# Minibinder mutations against a Pseudonocardia putative restriction endonuclease domain

The binder covered a target surface made up of a helix, an adjacent strand and nearby loops, with both aromatic and charged side chains. The target was a putative restriction endonuclease domain-containing protein from Pseudonocardia. None of these binders was made or assayed, and all structures and binding effects are predictions.

Target sequence: MSPSPGSPHRKLSFRLCYLFERARPDDLDVFEAVNVRLGPDRILIPDLAVVDAGPGIDPDAVVWEARHVRLVVGINTAIDRANRQSTADQVKPALYAAAGIGHLLRIDLTAAGPDATGYALRDGRWVETARARPGEELVLDAPVPLTTNLAALLAARRLPG

Starting 63-residue binder: MTLDEKFDIILEFAKENGYDSDSVKDKLPERKEELRKKYGLSPVEFKKILLKVQGKIYELEGE

The two are predicted to dock like this:
């Protein structure tokens, strides 16, 4: 069952994915909720992934090998945090690091608004490279340069004009 | 037919059916196999078109 249309998680996921789509170079693609293979028996489904364009996967099987994944994005709801969920739909930093994925963006949907931290993988560990507290502008350099205010991005147009 | 032309046609289909940027994400995939067959789209191409159509509708809503 899909999340309800208009949920904050669903809106942010799409809107952020679309910003990446507009900003990406031709040699990268971006997708929501695609399978990322981290190992022989490990597939996770991040909220977003920025990947190499034209990967060596079957066009009918949308599974992305970790070596082709440049960024994973996880968006955590208050329910996810309260339940301490570890799911394929959430950011699992240690598994992504072990697979060698170079960038991670974690977004927590809090009562004060989206709270974001960006990381780059350095010598097997995540190093913070970006931080946007609720209301602050998020500035990302790699793999796709992107500047956005996540709270403003969530501020909804409620109905088509 | 180019991918851009397929995008234009599917965008107009979504607009004619009154899908907004929230509903198009659910509604367009209900016709996935019909649209893929009609316009010769791989699953990946359909996913990319869906994002672009949803994005364009979202932009229009912000006008």

Each variant was built on and compared with the reference, the best design so far. All mutations were in the binder.

## 1. Lys25→Arg, Lys47→Met, Gly55→Asp

Bearing these substitutions, the binder was predicted to bind far less strongly. Lys25 had formed a salt bridge with target Glu32, Lys47 had hydrogen-bonded to that residue's backbone, and Gly55 had grazed target Phe14 and Tyr18. No reliable pose emerged, leaving the cause unresolved.

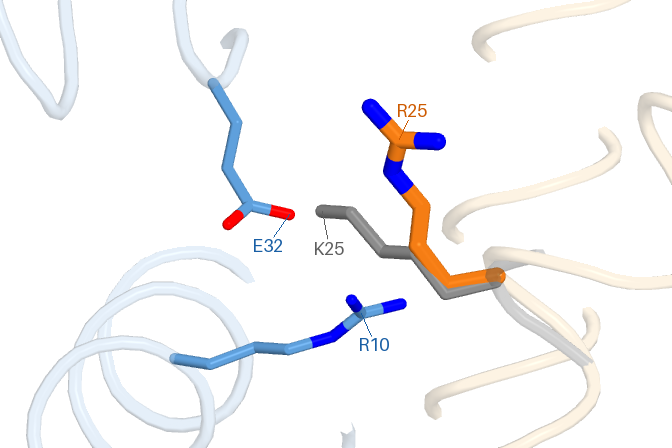
Lys25→Arg laid onto the reference pose near target Arg10 and Glu32, with the old side chain gray, the new one orange and target residues blue. Dashes in these pictures mark polar contacts in a single prediction; the description keeps to bonds found in a majority of the models.

## 2. Tyr58→Pro

Introducing this mutation was expected to make binding much weaker. Tyr58 had rested against target Phe14, Arg15 and Arg157, whereas the variant could not be placed with confidence. Proline removed the aromatic ring and probably disrupted the binder's third helix.

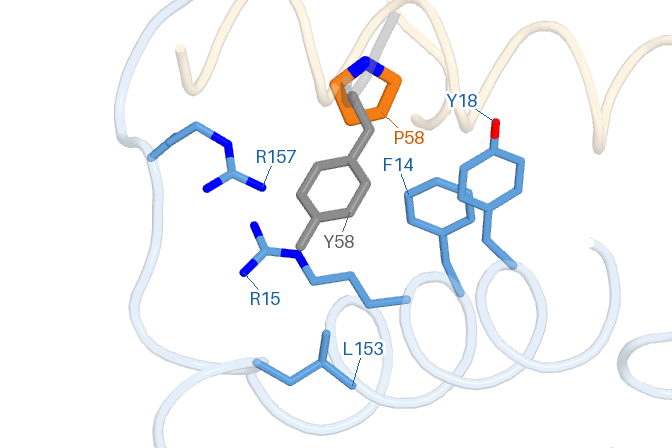
Tyr58→Pro laid onto the reference pose near target Phe14, Arg15 and Arg157.

## 3. Asp26→Asn, Gly55→Thr

Versus the reference, this pair bound far worse in the model. Neutral Asn26 lost aspartate's salt bridge to target Arg10. Thr55 pressed against target Tyr18, while binder Leu51 and Glu59 stopped packing on that ring. Lost charge, crowding or both could have been responsible.

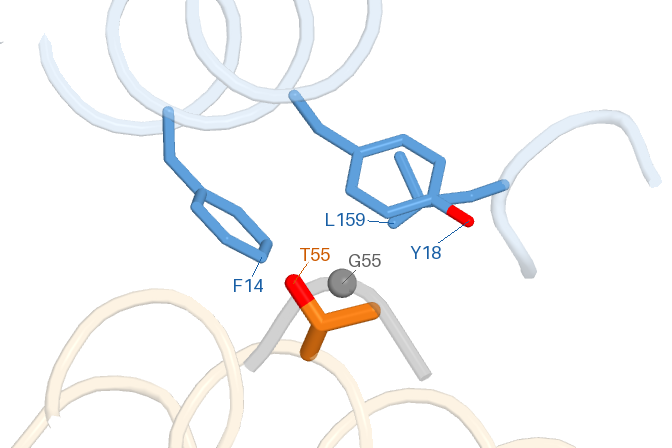
Gly55→Thr beside target Phe14, Tyr18 and Leu159.

## 4. Gly55→Tyr

The computed verdict on this mutation was a large loss. Tyrosine reached target Phe14, Tyr18 and Glu21, but binder Leu51 came off target Tyr18 and binder Val44 came off target Phe31. The ring probably wedged apart surfaces that glycine had allowed to meet.

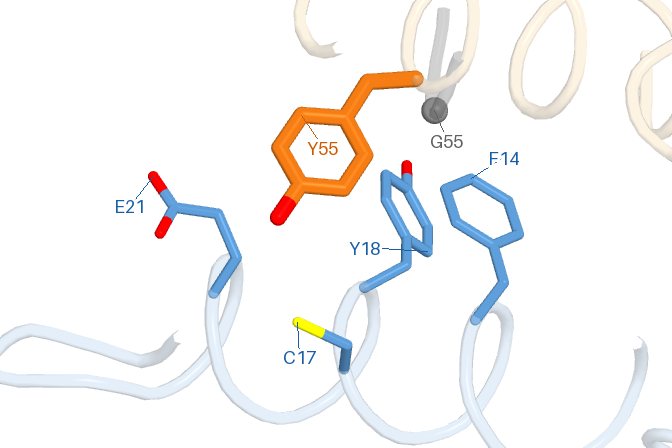
Gly55→Tyr beside target Phe14, Tyr18 and Glu21.

## 5. Asp20→Asn, Val44→Leu

With these substitutions, the binder was predicted to bind more strongly, and it became the reference. Loop position 20 had no stable target contact in either form. Leu44 kept valine's partners, target Phe31 and Pro59, while binder Lys48 gained a salt bridge to target Glu21 and a hydrogen bond to the target Val30 backbone. The longer side chain may have seated the helix better, though neither mutation was tried alone.

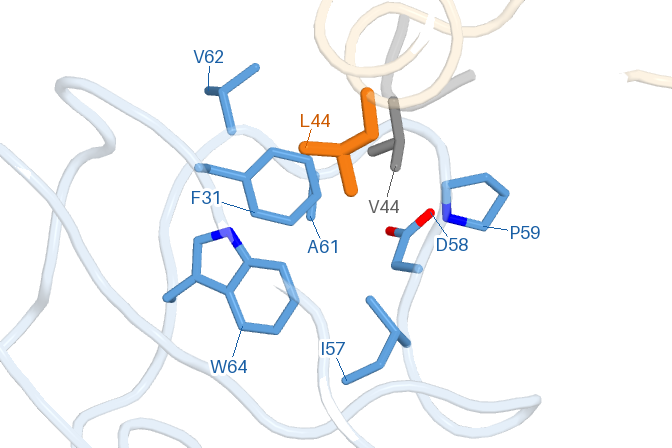
Val44→Leu beside target Phe31, Pro59 and Trp64.

## 6. Asp26→Leu, Ser42→Leu

Adding these mutations was expected to weaken binding greatly. Asp26 had paired with target Arg10, and Ser42 had hydrogen-bonded to the target Pro59 backbone. A leucine side chain could do neither, which may explain why no dependable pose was found.

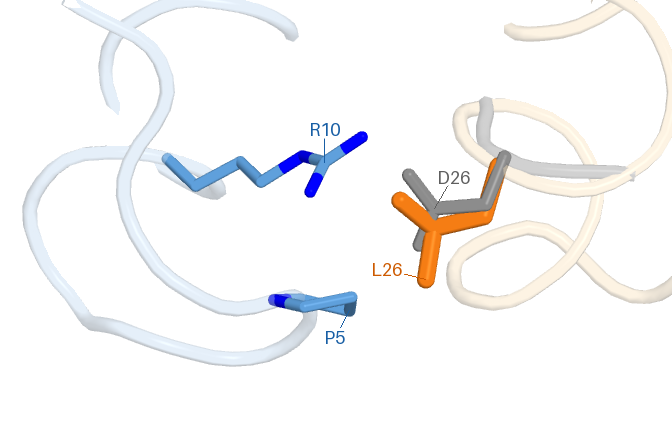
Asp26→Leu laid onto the reference pose near target Pro5 and Arg10.

## 7. Lys52→Gln, Gln54→Leu, Glu59→Asp

Against the reference, this variant's modelled binding was far worse. Gln52 gained a hydrogen bond to target Glu21, and Leu54 stayed on target Phe14. The shorter Asp59 still held target Tyr18 but lost the salt bridge to target Arg22, one plausible contributor to the drop.

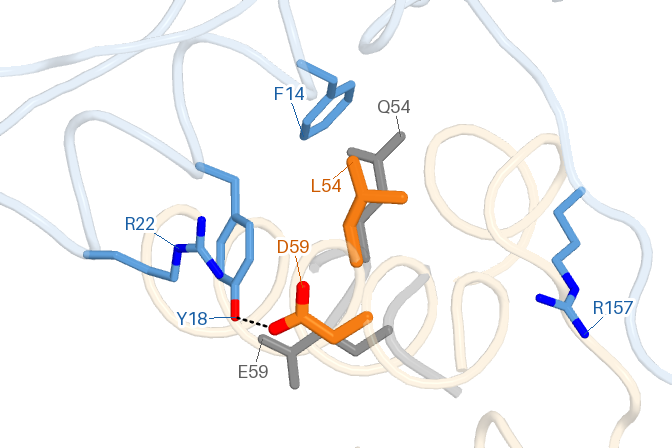
Glu59→Asp and Gln54→Leu near target Phe14, Tyr18 and Arg22.

## 8. Asp22→His, Leu51→Phe

The prediction for this pair was a large loss. His22 touched target Lys11 without aspartate's salt bridge. Phe51 met the same target residues as leucine (Phe14, Cys17, Tyr18 and Glu21), but binder Lys48 lost its bridge to target Glu21, perhaps displaced by the added bulk.

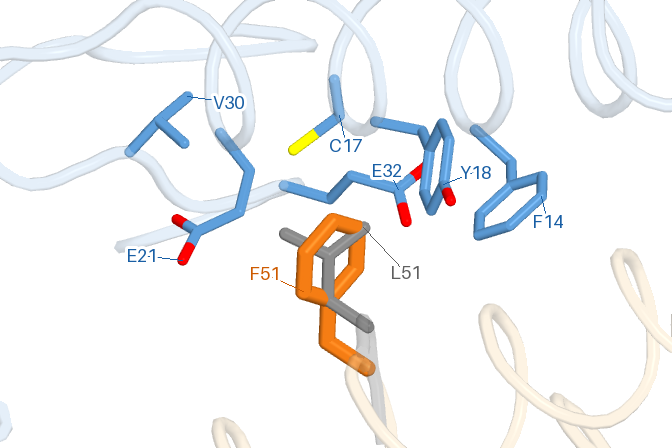
Leu51→Phe among target Phe14, Cys17, Tyr18 and Glu21.

## 9. Asp22→Thr, Gly55→Ile

Carrying these substitutions, the binder was computed to bind much less strongly. Thr22 lay against target Pro5, giving up the charge pair with target Lys11. Ile55 contacted target Phe14, Tyr18 and Glu21, and binder Lys48 lost its links to target Glu21 and Val30, again suggesting crowding.

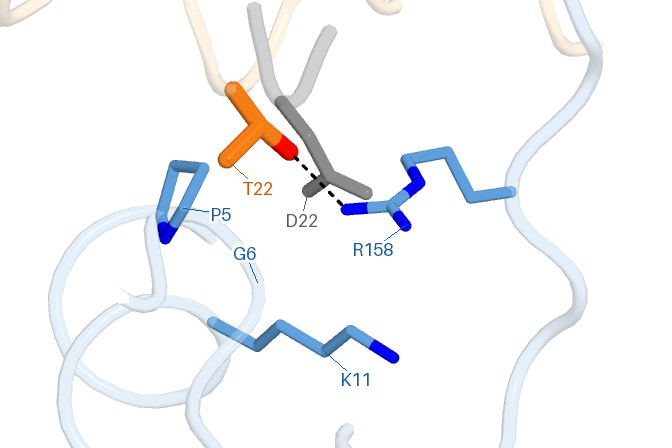
Asp22→Thr near target Pro5, Gly6 and Lys11.

## 10. Tyr58→Trp

This mutation was expected to leave binding about the same, so it was not kept. The larger ring retained target Phe14 and Arg15 and added target Tyr18, Leu153, Arg158 and Leu159. Binder Glu59 lost its salt bridge to target Arg22, possibly offsetting the extra packing.

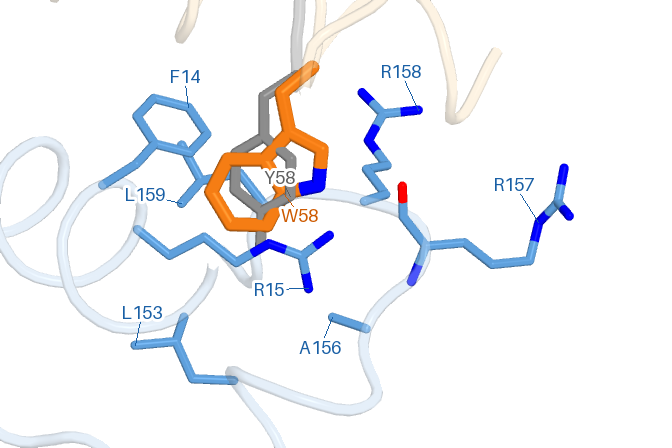
Tyr58→Trp among target Phe14, Arg15, Leu153 and Leu159.

## 11. Lys47→Arg, Gly55→Ala

Relative to the reference, this pair was predicted to bind worse. Arg47 added a hydrogen bond to the target Ala33 backbone but left target Val34. Ala55 leaned on target Tyr18, which binder Leu51 no longer packed against. Even a methyl group may have been too large here, although its effect was not isolated.

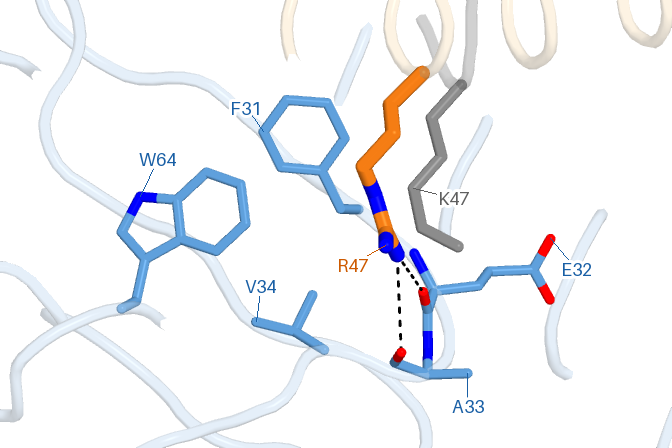
Lys47→Arg beside target Phe31, Glu32, Ala33 and Val34.

## 12. Phe13→Trp

The computed verdict here was roughly neutral, and the reference stayed. This position in the binder's first helix made no lasting target contact with either ring, so the swap probably had little bearing on the interface.

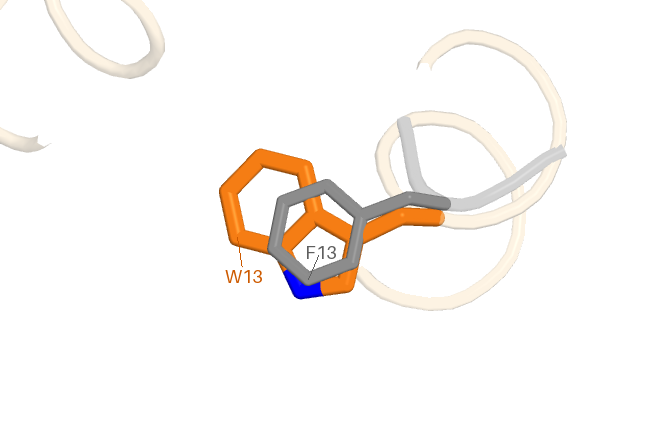
Phe13→Trp, with no target residue close enough to draw.

## 13. Pro43→Met, Lys56→Arg, Tyr58→Trp

Bearing these substitutions, the binder was predicted to bind more strongly and became the reference. Pro43 had only skimmed the target loop, but Met43, with the backbone NH that proline lacks, made backbone hydrogen bonds to target Pro59 and Asp60. Binder Leu44 also bonded to target Pro59, and binder Arg36 paired with target Asp60.

Arg56, like lysine, merely brushed target Tyr18, while Trp58 again spread over the target helix. Since tryptophan alone had been neutral, the better-anchored loop was a plausible but unproven source of the gain.

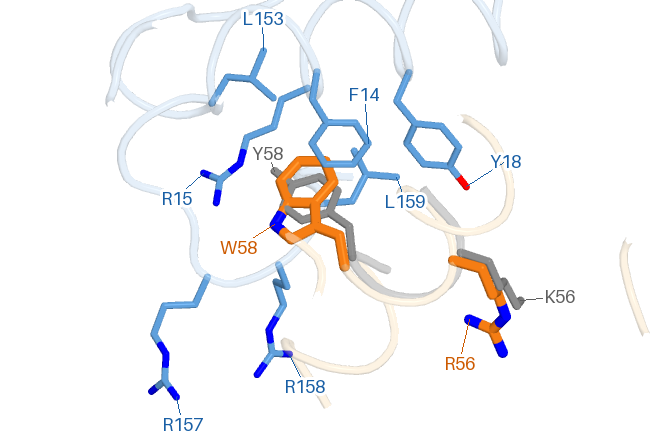
Tyr58→Trp and Lys56→Arg near target Phe14, Arg15 and Tyr18.

## 14. Gly62→Leu

Adding this mutation was expected to make binding tighter, and it was carried forward. Glycine had scarcely reached target Arg157 and Arg158, whereas leucine packed against target Ala156 and Arg157. The end of the helix apparently had room for a nonpolar side chain. Binder Asp22 also regained its salt bridge to target Lys11.

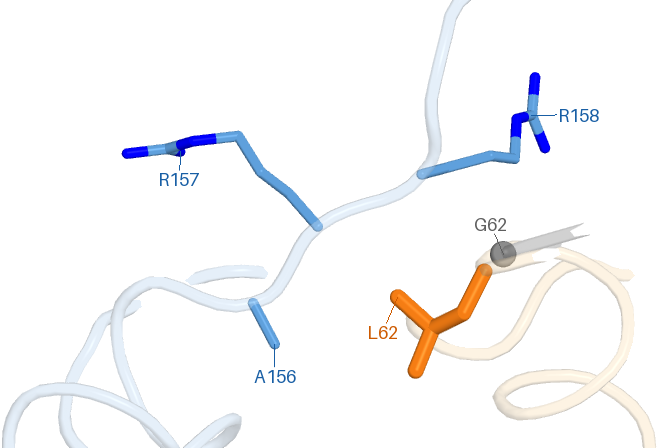
Gly62→Leu beside target Ala156, Arg157 and Arg158.

## 15. Leu44→Ile

Versus the reference, this variant bound about equally well in the model and was not adopted. Isoleucine preserved the packing on target Phe31, Pro59 and Trp64 and the backbone hydrogen bond, suggesting that either branching pattern fitted.

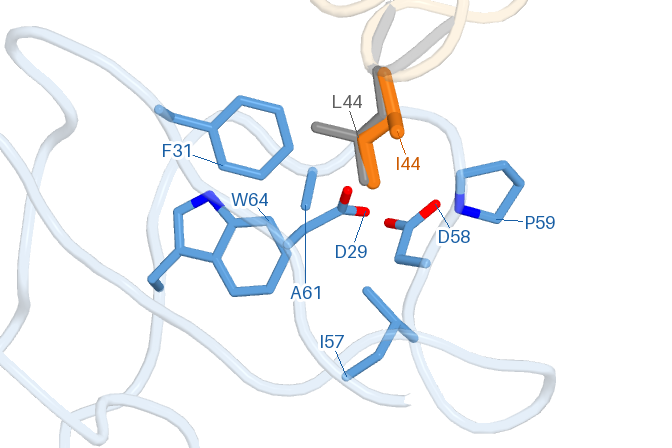
Leu44→Ile among target Phe31, Pro59 and Trp64.

## 16. Gln54→Trp, Gly55→Asp

The predicted result for this pair was a large loss. Gln54 had lain against target Phe14, but the variant yielded no trustworthy pose to inspect. Bulk at 54 or a charge forced against the target's aromatic rings at 55 could have been the cause.

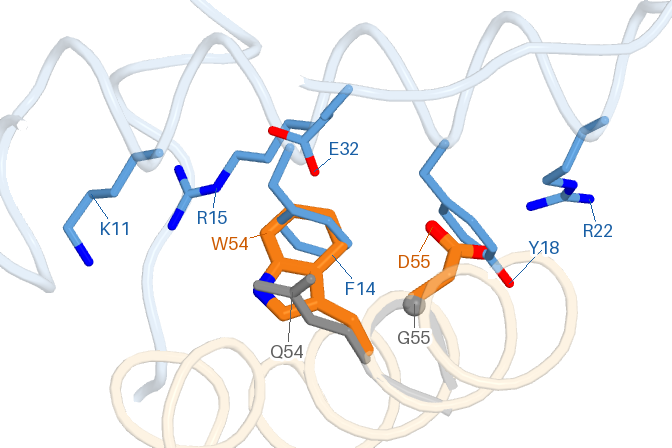
Gln54→Trp and Gly55→Asp laid onto the reference pose near target Phe14 and Tyr18.

## 17. Asp22→Glu, Leu44→Phe, Glu59→Gln

With these substitutions, the binder was computed to bind far less strongly. Glu22 kept the bridge to target Lys11, but neutral Gln59 lost the one to target Arg22. Phe44 traded target Pro59 for Ala61, and binder Arg36 and Met43 let go of target Asp60, suggesting that the ring disturbed the fit against this loop.

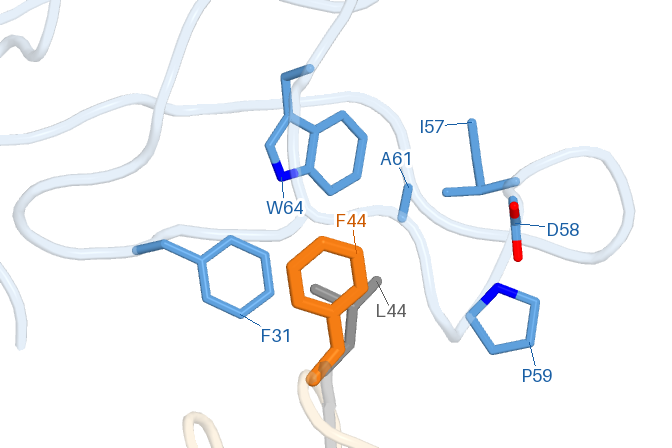
Leu44→Phe among target Phe31, Pro59, Ala61 and Trp64.

## Final design and what the target wants

Variant 14 was the best overall, with a confidently modelled interface and far better predicted binding than the start. It carried Asp20→Asn, Pro43→Met, Val44→Leu, Lys56→Arg, Tyr58→Trp and Gly62→Leu.

Final sequence: MTLDEKFDIILEFAKENGYNSDSVKDKLPERKEELRKKYGLSMLEFKKILLKVQGRIWELELE

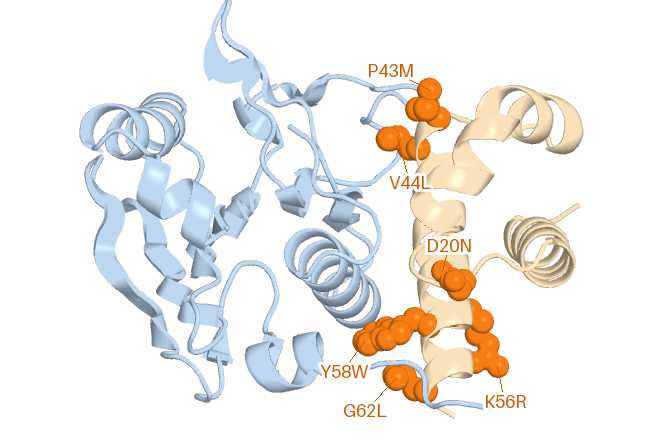
The final complex, with the target pale blue, the binder pale orange and side chains that differ from the start as orange spheres.

The predictions favored an interface carried by the binder's third helix: leucine or isoleucine at 44 against target Phe31 and Trp64, leucine at 51 and tyrosine or tryptophan at 58 against target Phe14 and its neighbors, and leucine at 62 against target Ala156 and Arg157. Binder Ser42 and Met43 held the target's Pro59–Asp60 loop through hydrogen bonds.

Around this core, the preferred designs kept complementary charges, with binder Asp22, Asp26 and Glu59 facing target Lys11, Arg10 and Arg22, and binder Lys25, Arg36 and Lys48 facing target Glu32, Asp60 and Glu21. The predictions argued against proline at 58, any replacement tried for Gly55, loss of the acidic salt bridges, and phenylalanine at 44 or 51. Of these, only Tyr58→Pro and Gly55→Tyr were tried alone, so the rest remained inferences from combined mutations.